The starting design is a 63-residue minibinder of three helices, set against a cAMP-binding protein from Bacteroides reticulotermitis.

Target: MDTFNRFMRREEYDVLCAFIKEHGILKEYKKEAYFIAMGAHACKLGIVLKGCFRYYTYDAEGRNSTITYGFVGDVVSSYSCMMMNCPSVVCIDALDDSEVIEITYSQLMELYQEYPQLRAVIAEVLLLQRWKENIEIKSGSLHGRYQSLKERCPRIEQLISQKEIASFLGITPEYFSNLRKKLTLEEAKDIS

Starting binder: SEEELEKIIKLAFELYIAIEKYQDNPTDENEEEVDRLRDELYAKLENADLNDVFRYQVRYLQR

Predicted starting complex, target first:
């Protein structure tokens, strides 16, 4: 449980988590339920306790274009839109039955008044995550991106369809099927 | 300003690389470099408009 945490010092993450757990409320999301729909005003932020979420937008042809995922232990938010008080430019929905402890925008501002360094910490995590994703895309390392996804969520293939994973990787489902077959053969070799 | 935003984005890249170097080779020197860059980035982000930073990063990475 740790992809979000690899960019954050333990002390800072513990303060954030403690605040959210102390002041937040538990919310349950059924599969396909929205955390935030596109066009809605974002006014909350949370930590995923169970399940996982997908961030997506629509391309010029109106098809879903997956941006990233939020797994157990990750912060889930349409953060930029919440801070600007403007309609969300992304959809965030549950890919499996999920649980989130959520705080409001006002509570987050109270946290920032008490611990101003956390504003910078959250910004840093988001900047680093986007750099990581960009480098993986530009390097052309589909194996690296797929393995990184599996490290963040070992059950990913049980929770997300092969079509969804292929969309995230920017490849066709047929190409992804071939990639999976190759990696399965490599994993069998490592076991032997 | 865009000049300041670009400095922030580039500093975040340097920090990302330093973190990966430390993860590959966890020496005290590599850890100190991560801590130095993290503190420098924090100082810049404390007073930055974070929405401008995030929007600029998206545009920068799409170039």
């Amino acid at each position: 449980m740790d992809t979000f945490n690899r960019f954050m010092r333990r002390e800072e993450y513990d303060v954030l988590c403690a605040f959210i757990k102390e002041h937040g409320i538990l919310k349950e999301y059924k599969k396909e339920a929205y955390f935030i729909a596109m066009g809605a005003h974002a006014c909350k932020l949370g930590i995923v306790l169970k399940g996982c979420f997908r961030y997506y937008t629509y391309d010029a042809e109106g098809r879903n274009s997956t941006i990233t995922y939020g797994f157990v232990g990750d912060v889930v938010s349409s953060y930029s839109c919440m801070m600007m008080n403007c309609p969300s430019v992304v959809c965030i929905d549950a890919l499996d039955d999920s649980e989130v402890i959520e705080i409001t925008y006002s509570q987050l501002m109270e946290l920032y008044q008490e611990y101003p360094q956390l504003r910078a910490v959250i910004a840093e995590v988001l900047l680093l995550q986007r750099w990581k994703e960009n480098i993986e895309i530009k390097s052309g390392s589909l194996h690296g991106r797929y393995q990184s996804l599996k490290e963040r969520c070992p059950r990913i293939e049980q929770l997300i369809s092969q079509k969804e994973i292929a969309s995230f990787l920017g490849i066709t489902p047929e190409y992804f099927s071939n990639l999976r077959k190759k990696l399965t053969l490599e994993e069998a070799k490592d076991i032997s | 300003s865009e000049e300041e935003l670009e400095k922030i984005i580039k500093l975040a890249f340097e920090l990302y690389i330093a973190i990966e170097k430390y993860q590959d080779n966890p020496t005290d020197e590599n850890e100190e470099e991560v801590d130095r860059l993290r503190d420098e980035l924090y100082a810049k982000l404390e007073n930055a408009d974070l929405n401008d930073v995030f929007r600029y990063q998206v545009r920068y990475l799409q170039r």

The binder lies along a target helix running roughly from Q117 to I135, and also reaches the target's M84 and the loop carrying R6, F7 and R9. Every structure and effect on binding described here is a computed prediction, and none has been measured. Each candidate is compared with the parent sequence, the best design up to that point. Swaps always name binder residues.

The first candidate combines Y16R and L50F. Y16, on helix 1, rests against the target's F7, K132 and I135, while L50, on helix 3, meets its R119 and A123. The result is a large predicted loss, with no reliable binding pose. Arginine may sit poorly beside K132, though either swap could be responsible.

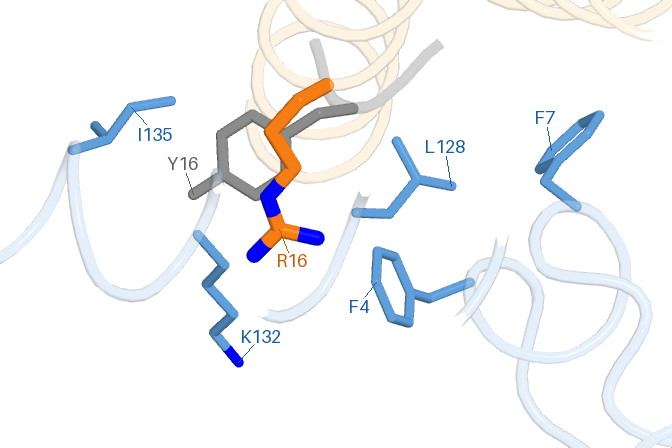
Y16R near the target's F7, K132 and I135, with the old side chain gray, the new one orange and target residues blue. Dashes in these pictures mark polar contacts in a single prediction; the discussion ignores those that don't recur across predictions.

R38N and L45Q both alter helix 2. R38 forms a salt bridge with the target's E124, and L45 nestles among its A120, A123, E124 and L127. The pair is predicted to be strongly deleterious, and its placement is uncertain. Losing a charge pair while making a hydrophobic contact polar is a plausible cause.

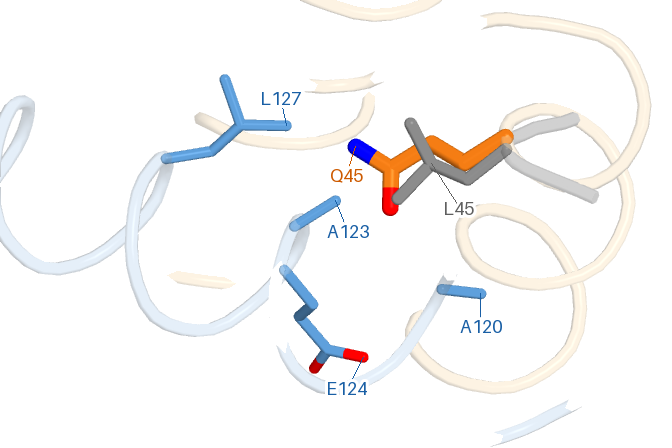
L45Q laid onto the parent's pose, with the target's A120, A123, E124 and L127.

Next come L15M and Q57M. L15 touches the target's E124 and L128, while Q57 lies against its L127 and R130 and hydrogen-bonds to the L127 backbone. This is a predicted loss. Methionine is flexible and cannot replace that hydrogen bond, but without a dependable pose the cause stays open.

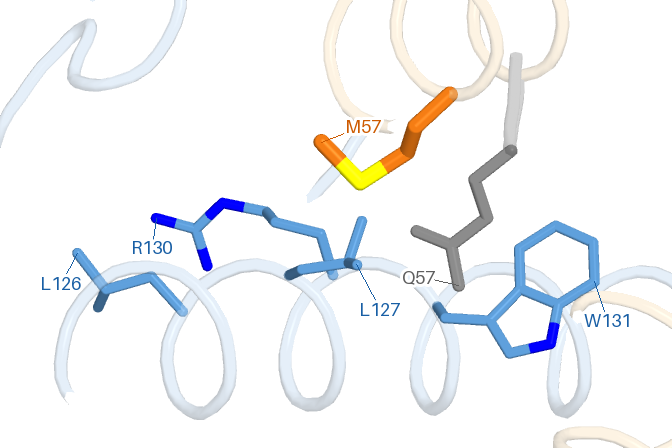
Q57M beside the target's L127, R130 and W131.

D39W replaces an aspartate paired with the target's R9, and Q57Y replaces the same backbone-bonding glutamine. Together they are predicted to be deleterious. The binder has no clear placement, perhaps because a salt bridge is gone or the rings are too bulky.

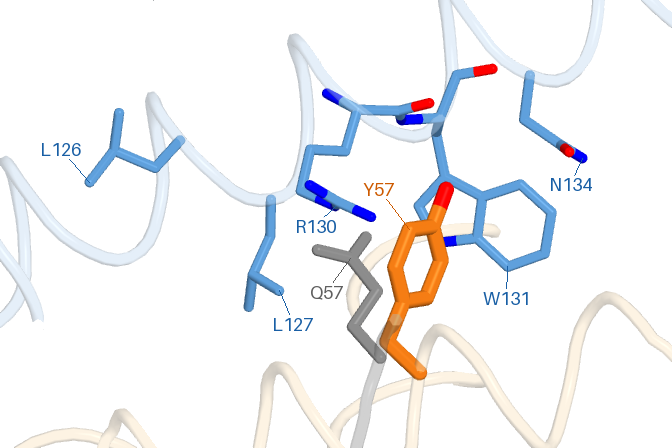
Q57Y near the target's L127, R130, W131 and N134.

Another candidate carries I19W, F54K and L61Y. I19 grazes the target's F7 and L128, F54 fits against its Y79, A123, L126 and L127, and L61 meets its R130, W131 and N134. The predicted loss is large, and no trustworthy pose emerges. Lysine in such hydrophobic surroundings is one suspect.

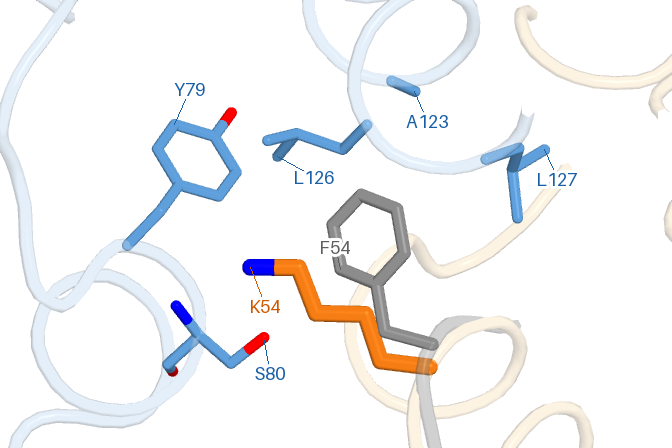
F54K laid onto the parent's pose, with the target's Y79, A123, L126 and L127.

L15Y enlarges the residue facing the target's E124 and L128, while F54V shrinks the one beside its L126 and L127. The combination is predicted to be strongly deleterious, leaving the arrangement unresolved. Tyrosine may crowd one site, or valine may underfill the other.

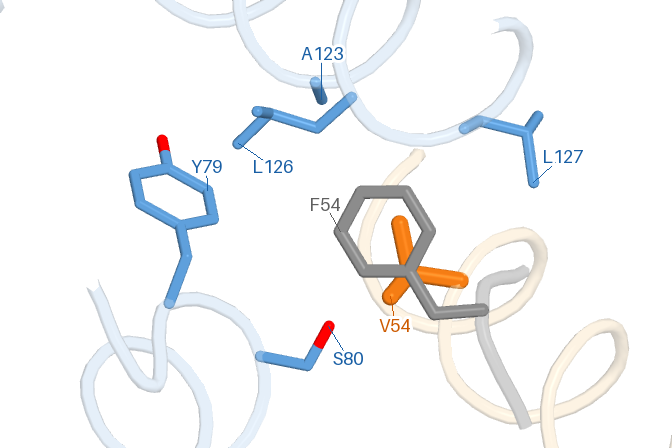
F54V by the target's Y79, A123, L126 and L127.

Y16R returns, now with D35E. Y16 contacts the target's F7, K132 and I135, whereas D35 only brushes its R9. A large predicted loss follows, with no settled pose. Since D35E is a conservative change at the margin and both Y16R candidates fare badly, suspicion falls on replacing the tyrosine.

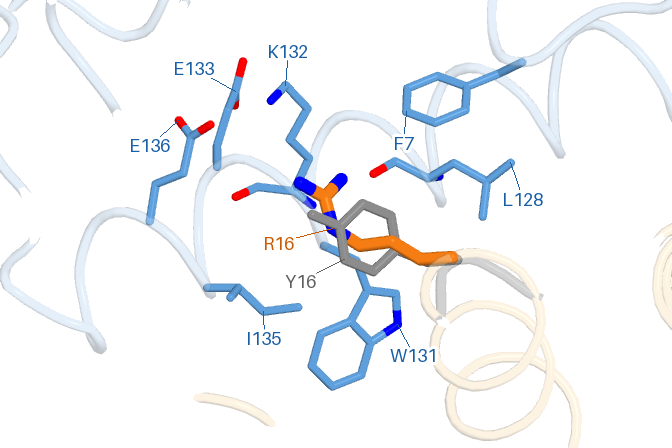
Y16R laid onto the parent's pose, near the target's F7, K132 and I135.

Y42V is paired with Q57M. Y42 touches the target's V121 and hydrogen-bonds to its E124, and Q57 bonds to its L127 backbone. The pair is predicted to be beneficial, and both swaps enter the parent sequence. V42 now meets Q117, while M57 keeps L127 and R130 and adds W131. Nonpolar packing may outweigh the lost hydrogen bonds, although Q57M's earlier loss alongside L15M suggests that context matters.

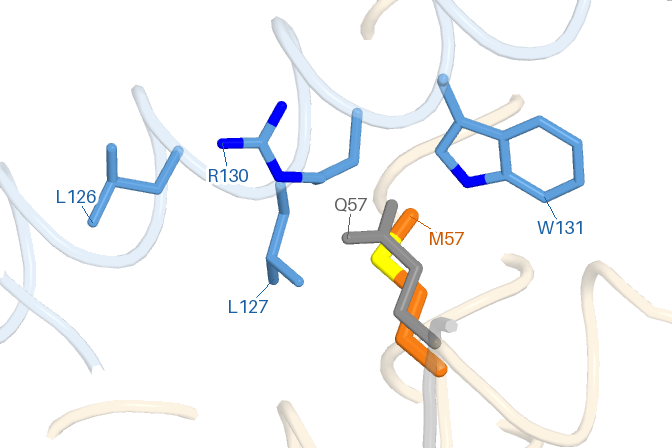
Q57M with the target's L126, L127, R130 and W131.

R55F and Y60H change helix 3, where R55 leans on the target's M84 and Y60 on its W131. They bring a large predicted loss and an uncertain pose. The smaller, more polar histidine may cover tryptophan poorly, but the phenylalanine could equally be at fault.

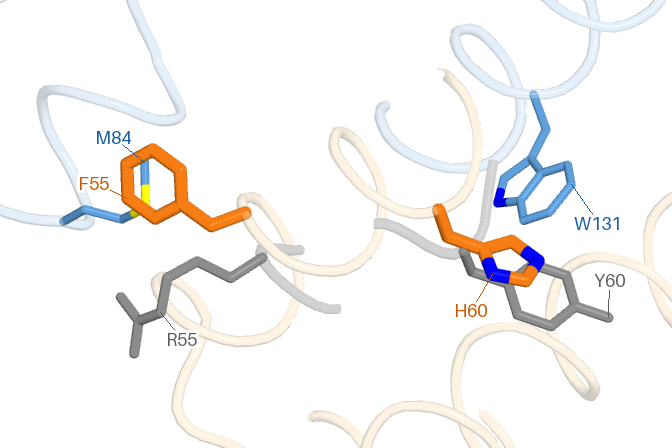
R55F and Y60H with the target's M84 and W131.

Q23E alters a residue hydrogen-bonded to the target's R6, and V58E one with no lasting target contact. This is a predicted gain, and both are carried forward. E23 forms a salt bridge with R6, and E58 forms one with the target's R130. Matching exposed arginines with acidic partners probably explains the gain.

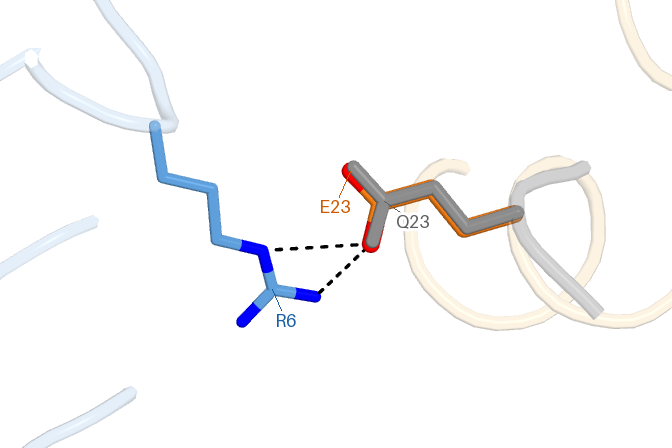
Q23E beside the target's R6.

In the next candidate, F13L changes a contact with the target's W131 and I135, and N51E one with its M84. The effect is predicted to be neutral, so the parent sequence stands. L13 retains W131 but loses I135, and E51 only skims M83 and M84. New contacts elsewhere, including binder V42 with target V121, may compensate.

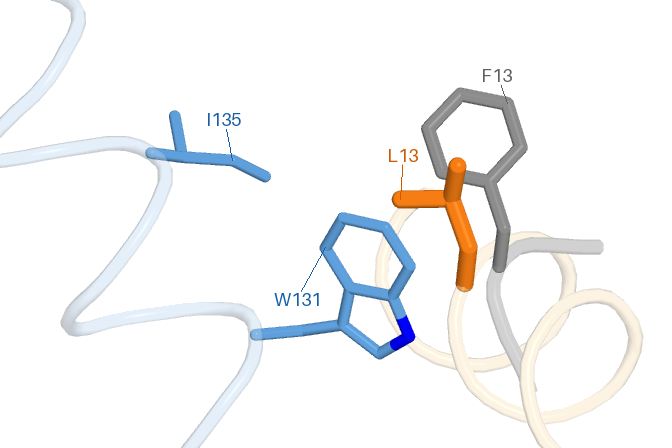
F13L with the target's W131 and I135.

V42Y and E58V restore two starting residues, replacing the valine against the target's Q117 and the glutamate paired with its R130. The reversal is predicted to be deleterious. Y42 reaches Q117 and A120 without regaining its bond to E124, and V58 scarcely meets R130. The missing salt bridge likely contributes.

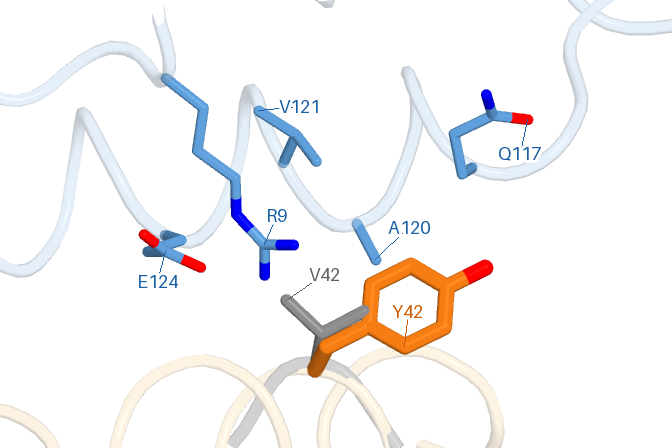
V42Y among the target's Q117, A120, V121 and E124.

E23P replaces a partner of the target's R6, while E46D shortens a residue that grazes its Q117 and A120. The outcome is a predicted loss. P23 touches the target's T3, and D46 makes a backbone hydrogen bond with its R119. Proline may distort helix 1, since binder E20 also loses its salt bridge to R6 and binder Y16 leaves F7.

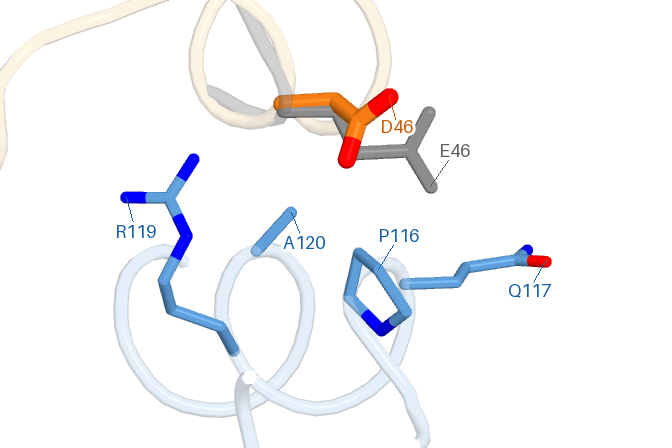
E46D near the target's Q117, R119 and A120, with the old binder laid onto the new pose.

F13L, L15A and Y60F arrive together. F13 touches the target's W131 and I135, L15 its E124 and L128, and Y60 its W131. The trio is predicted to be beneficial and joins the parent sequence. L13 and F60 both stay against W131, while A15 hardly reaches L128. Binder R38 gains packing against E124 and L128, and V42 against V121. Alanine may make room for this closer fit, though no swap is tested alone.

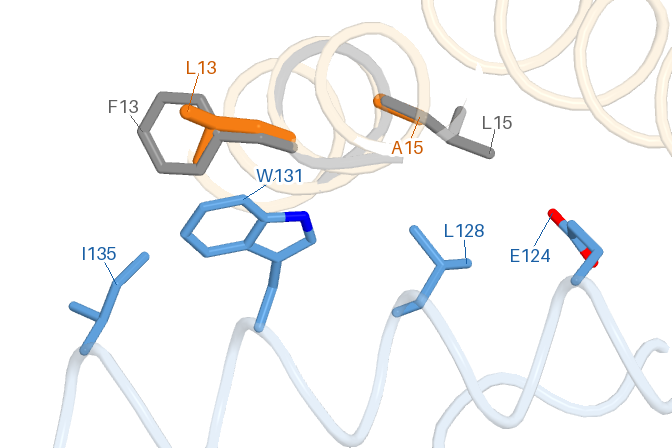
F13L and L15A with the target's E124, L128, W131 and I135.

L13F restores the ring at a position touching the target's W131, and E20Q removes a charge paired with its R6. The pair is predicted to be neutral and is not kept. F13 recovers I135, while Q20 barely reaches R6. These effects may cancel, or both may be small.

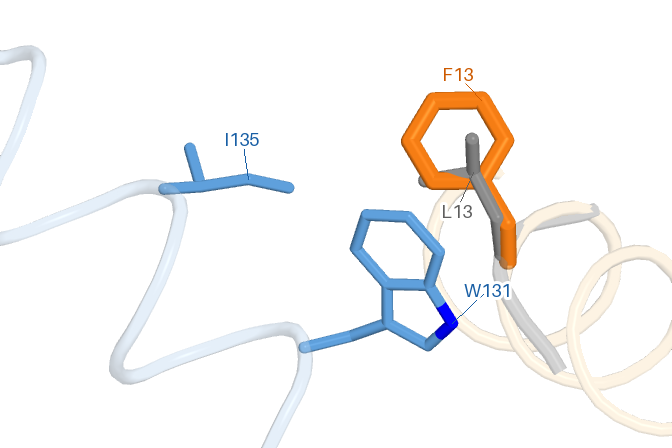
L13F against the target's W131 and I135.

R38Y comes with F54M. R38 pairs with the target's E124, hydrogen-bonds to its F7 backbone and touches R9 and L128, while F54 covers its A123, L126 and L127. The predicted loss is large. Y38 merely rests against R9 and E124, and M54 keeps only L127. Both a polar anchor and a hydrophobic one appear weakened.

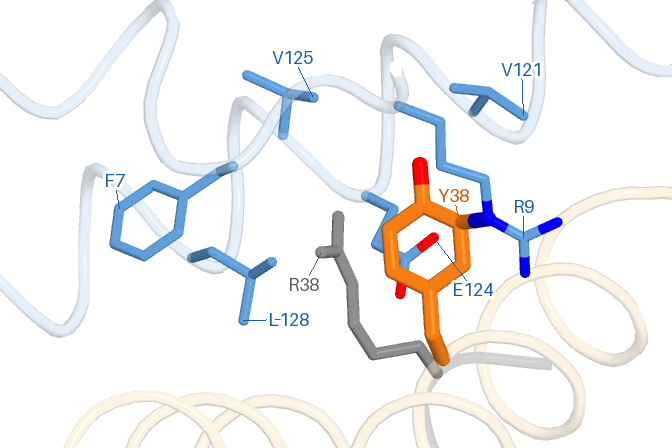
R38Y among the target's F7, R9, E124 and L128.

E20L and R38Y replace the binder's salt-bridge partners for the target's R6 and E124, respectively. This candidate is predicted to be strongly deleterious. L20 has little contact with R6, and binder I19 loses L128. Y38 hydrogen-bonds to the target's F7 backbone and E12, but cannot form a salt bridge with E124. That charge pair seems to outweigh any repulsion between binder R38 and target R9.

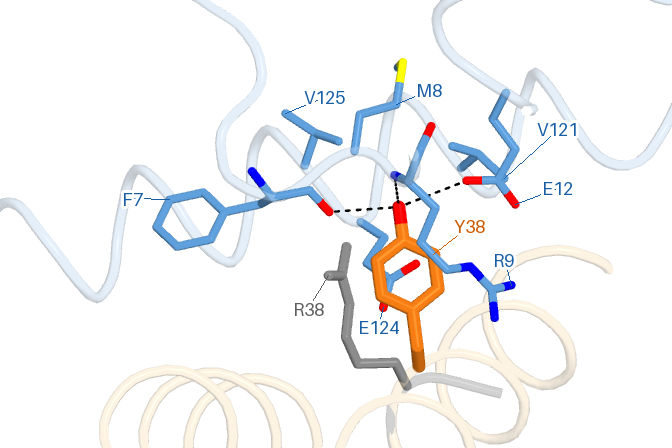
R38Y with the target's F7, R9, E12 and E124.

The best design overall carries F13L, L15A, Q23E, Y42V, Q57M, V58E and Y60F. It has a confidently modelled interface and shows a large predicted gain over the start.

Final binder: SEEELEKIIKLALEAYIAIEKYEDNPTDENEEEVDRLRDELVAKLENADLNDVFRYMERFLQR

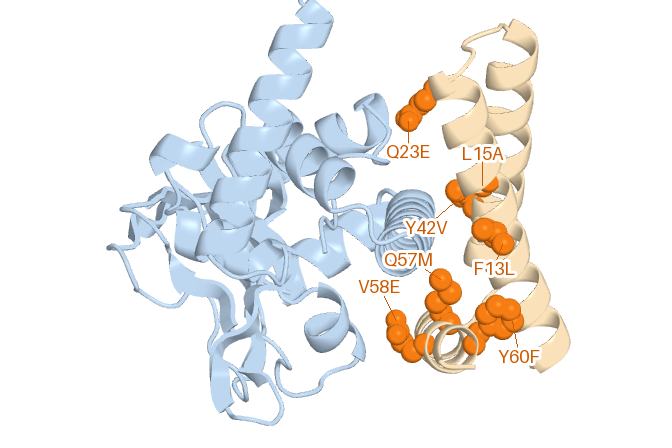
The final complex, with the target pale blue, the binder pale orange and the changed side chains as orange spheres.

For this target, the predictions favor a hydrophobic core bordered by complementary charges. Binder L45 and F54 cover the target's A123 and L127, with M57 bridging L127 and W131. Binder I9, F60, L61 and either leucine or phenylalanine at position 13 surround W131, and Y16 spans the target's F7, K132 and I135. Small side chains at binder positions 15 and 42 appear to suit the surface around E124.

Around that core, the predictions favor arginine at binder position 38 for the target's E124, and acids at 20 and 23 for R6, at 39 for R9 and at 58 for R130. They argue against replacing R38, putting arginine at 16, making 45 polar, shrinking or charging 54, and placing proline at 23. Because every candidate combines swaps, these preferences are inferences, firmest where different candidates point the same way.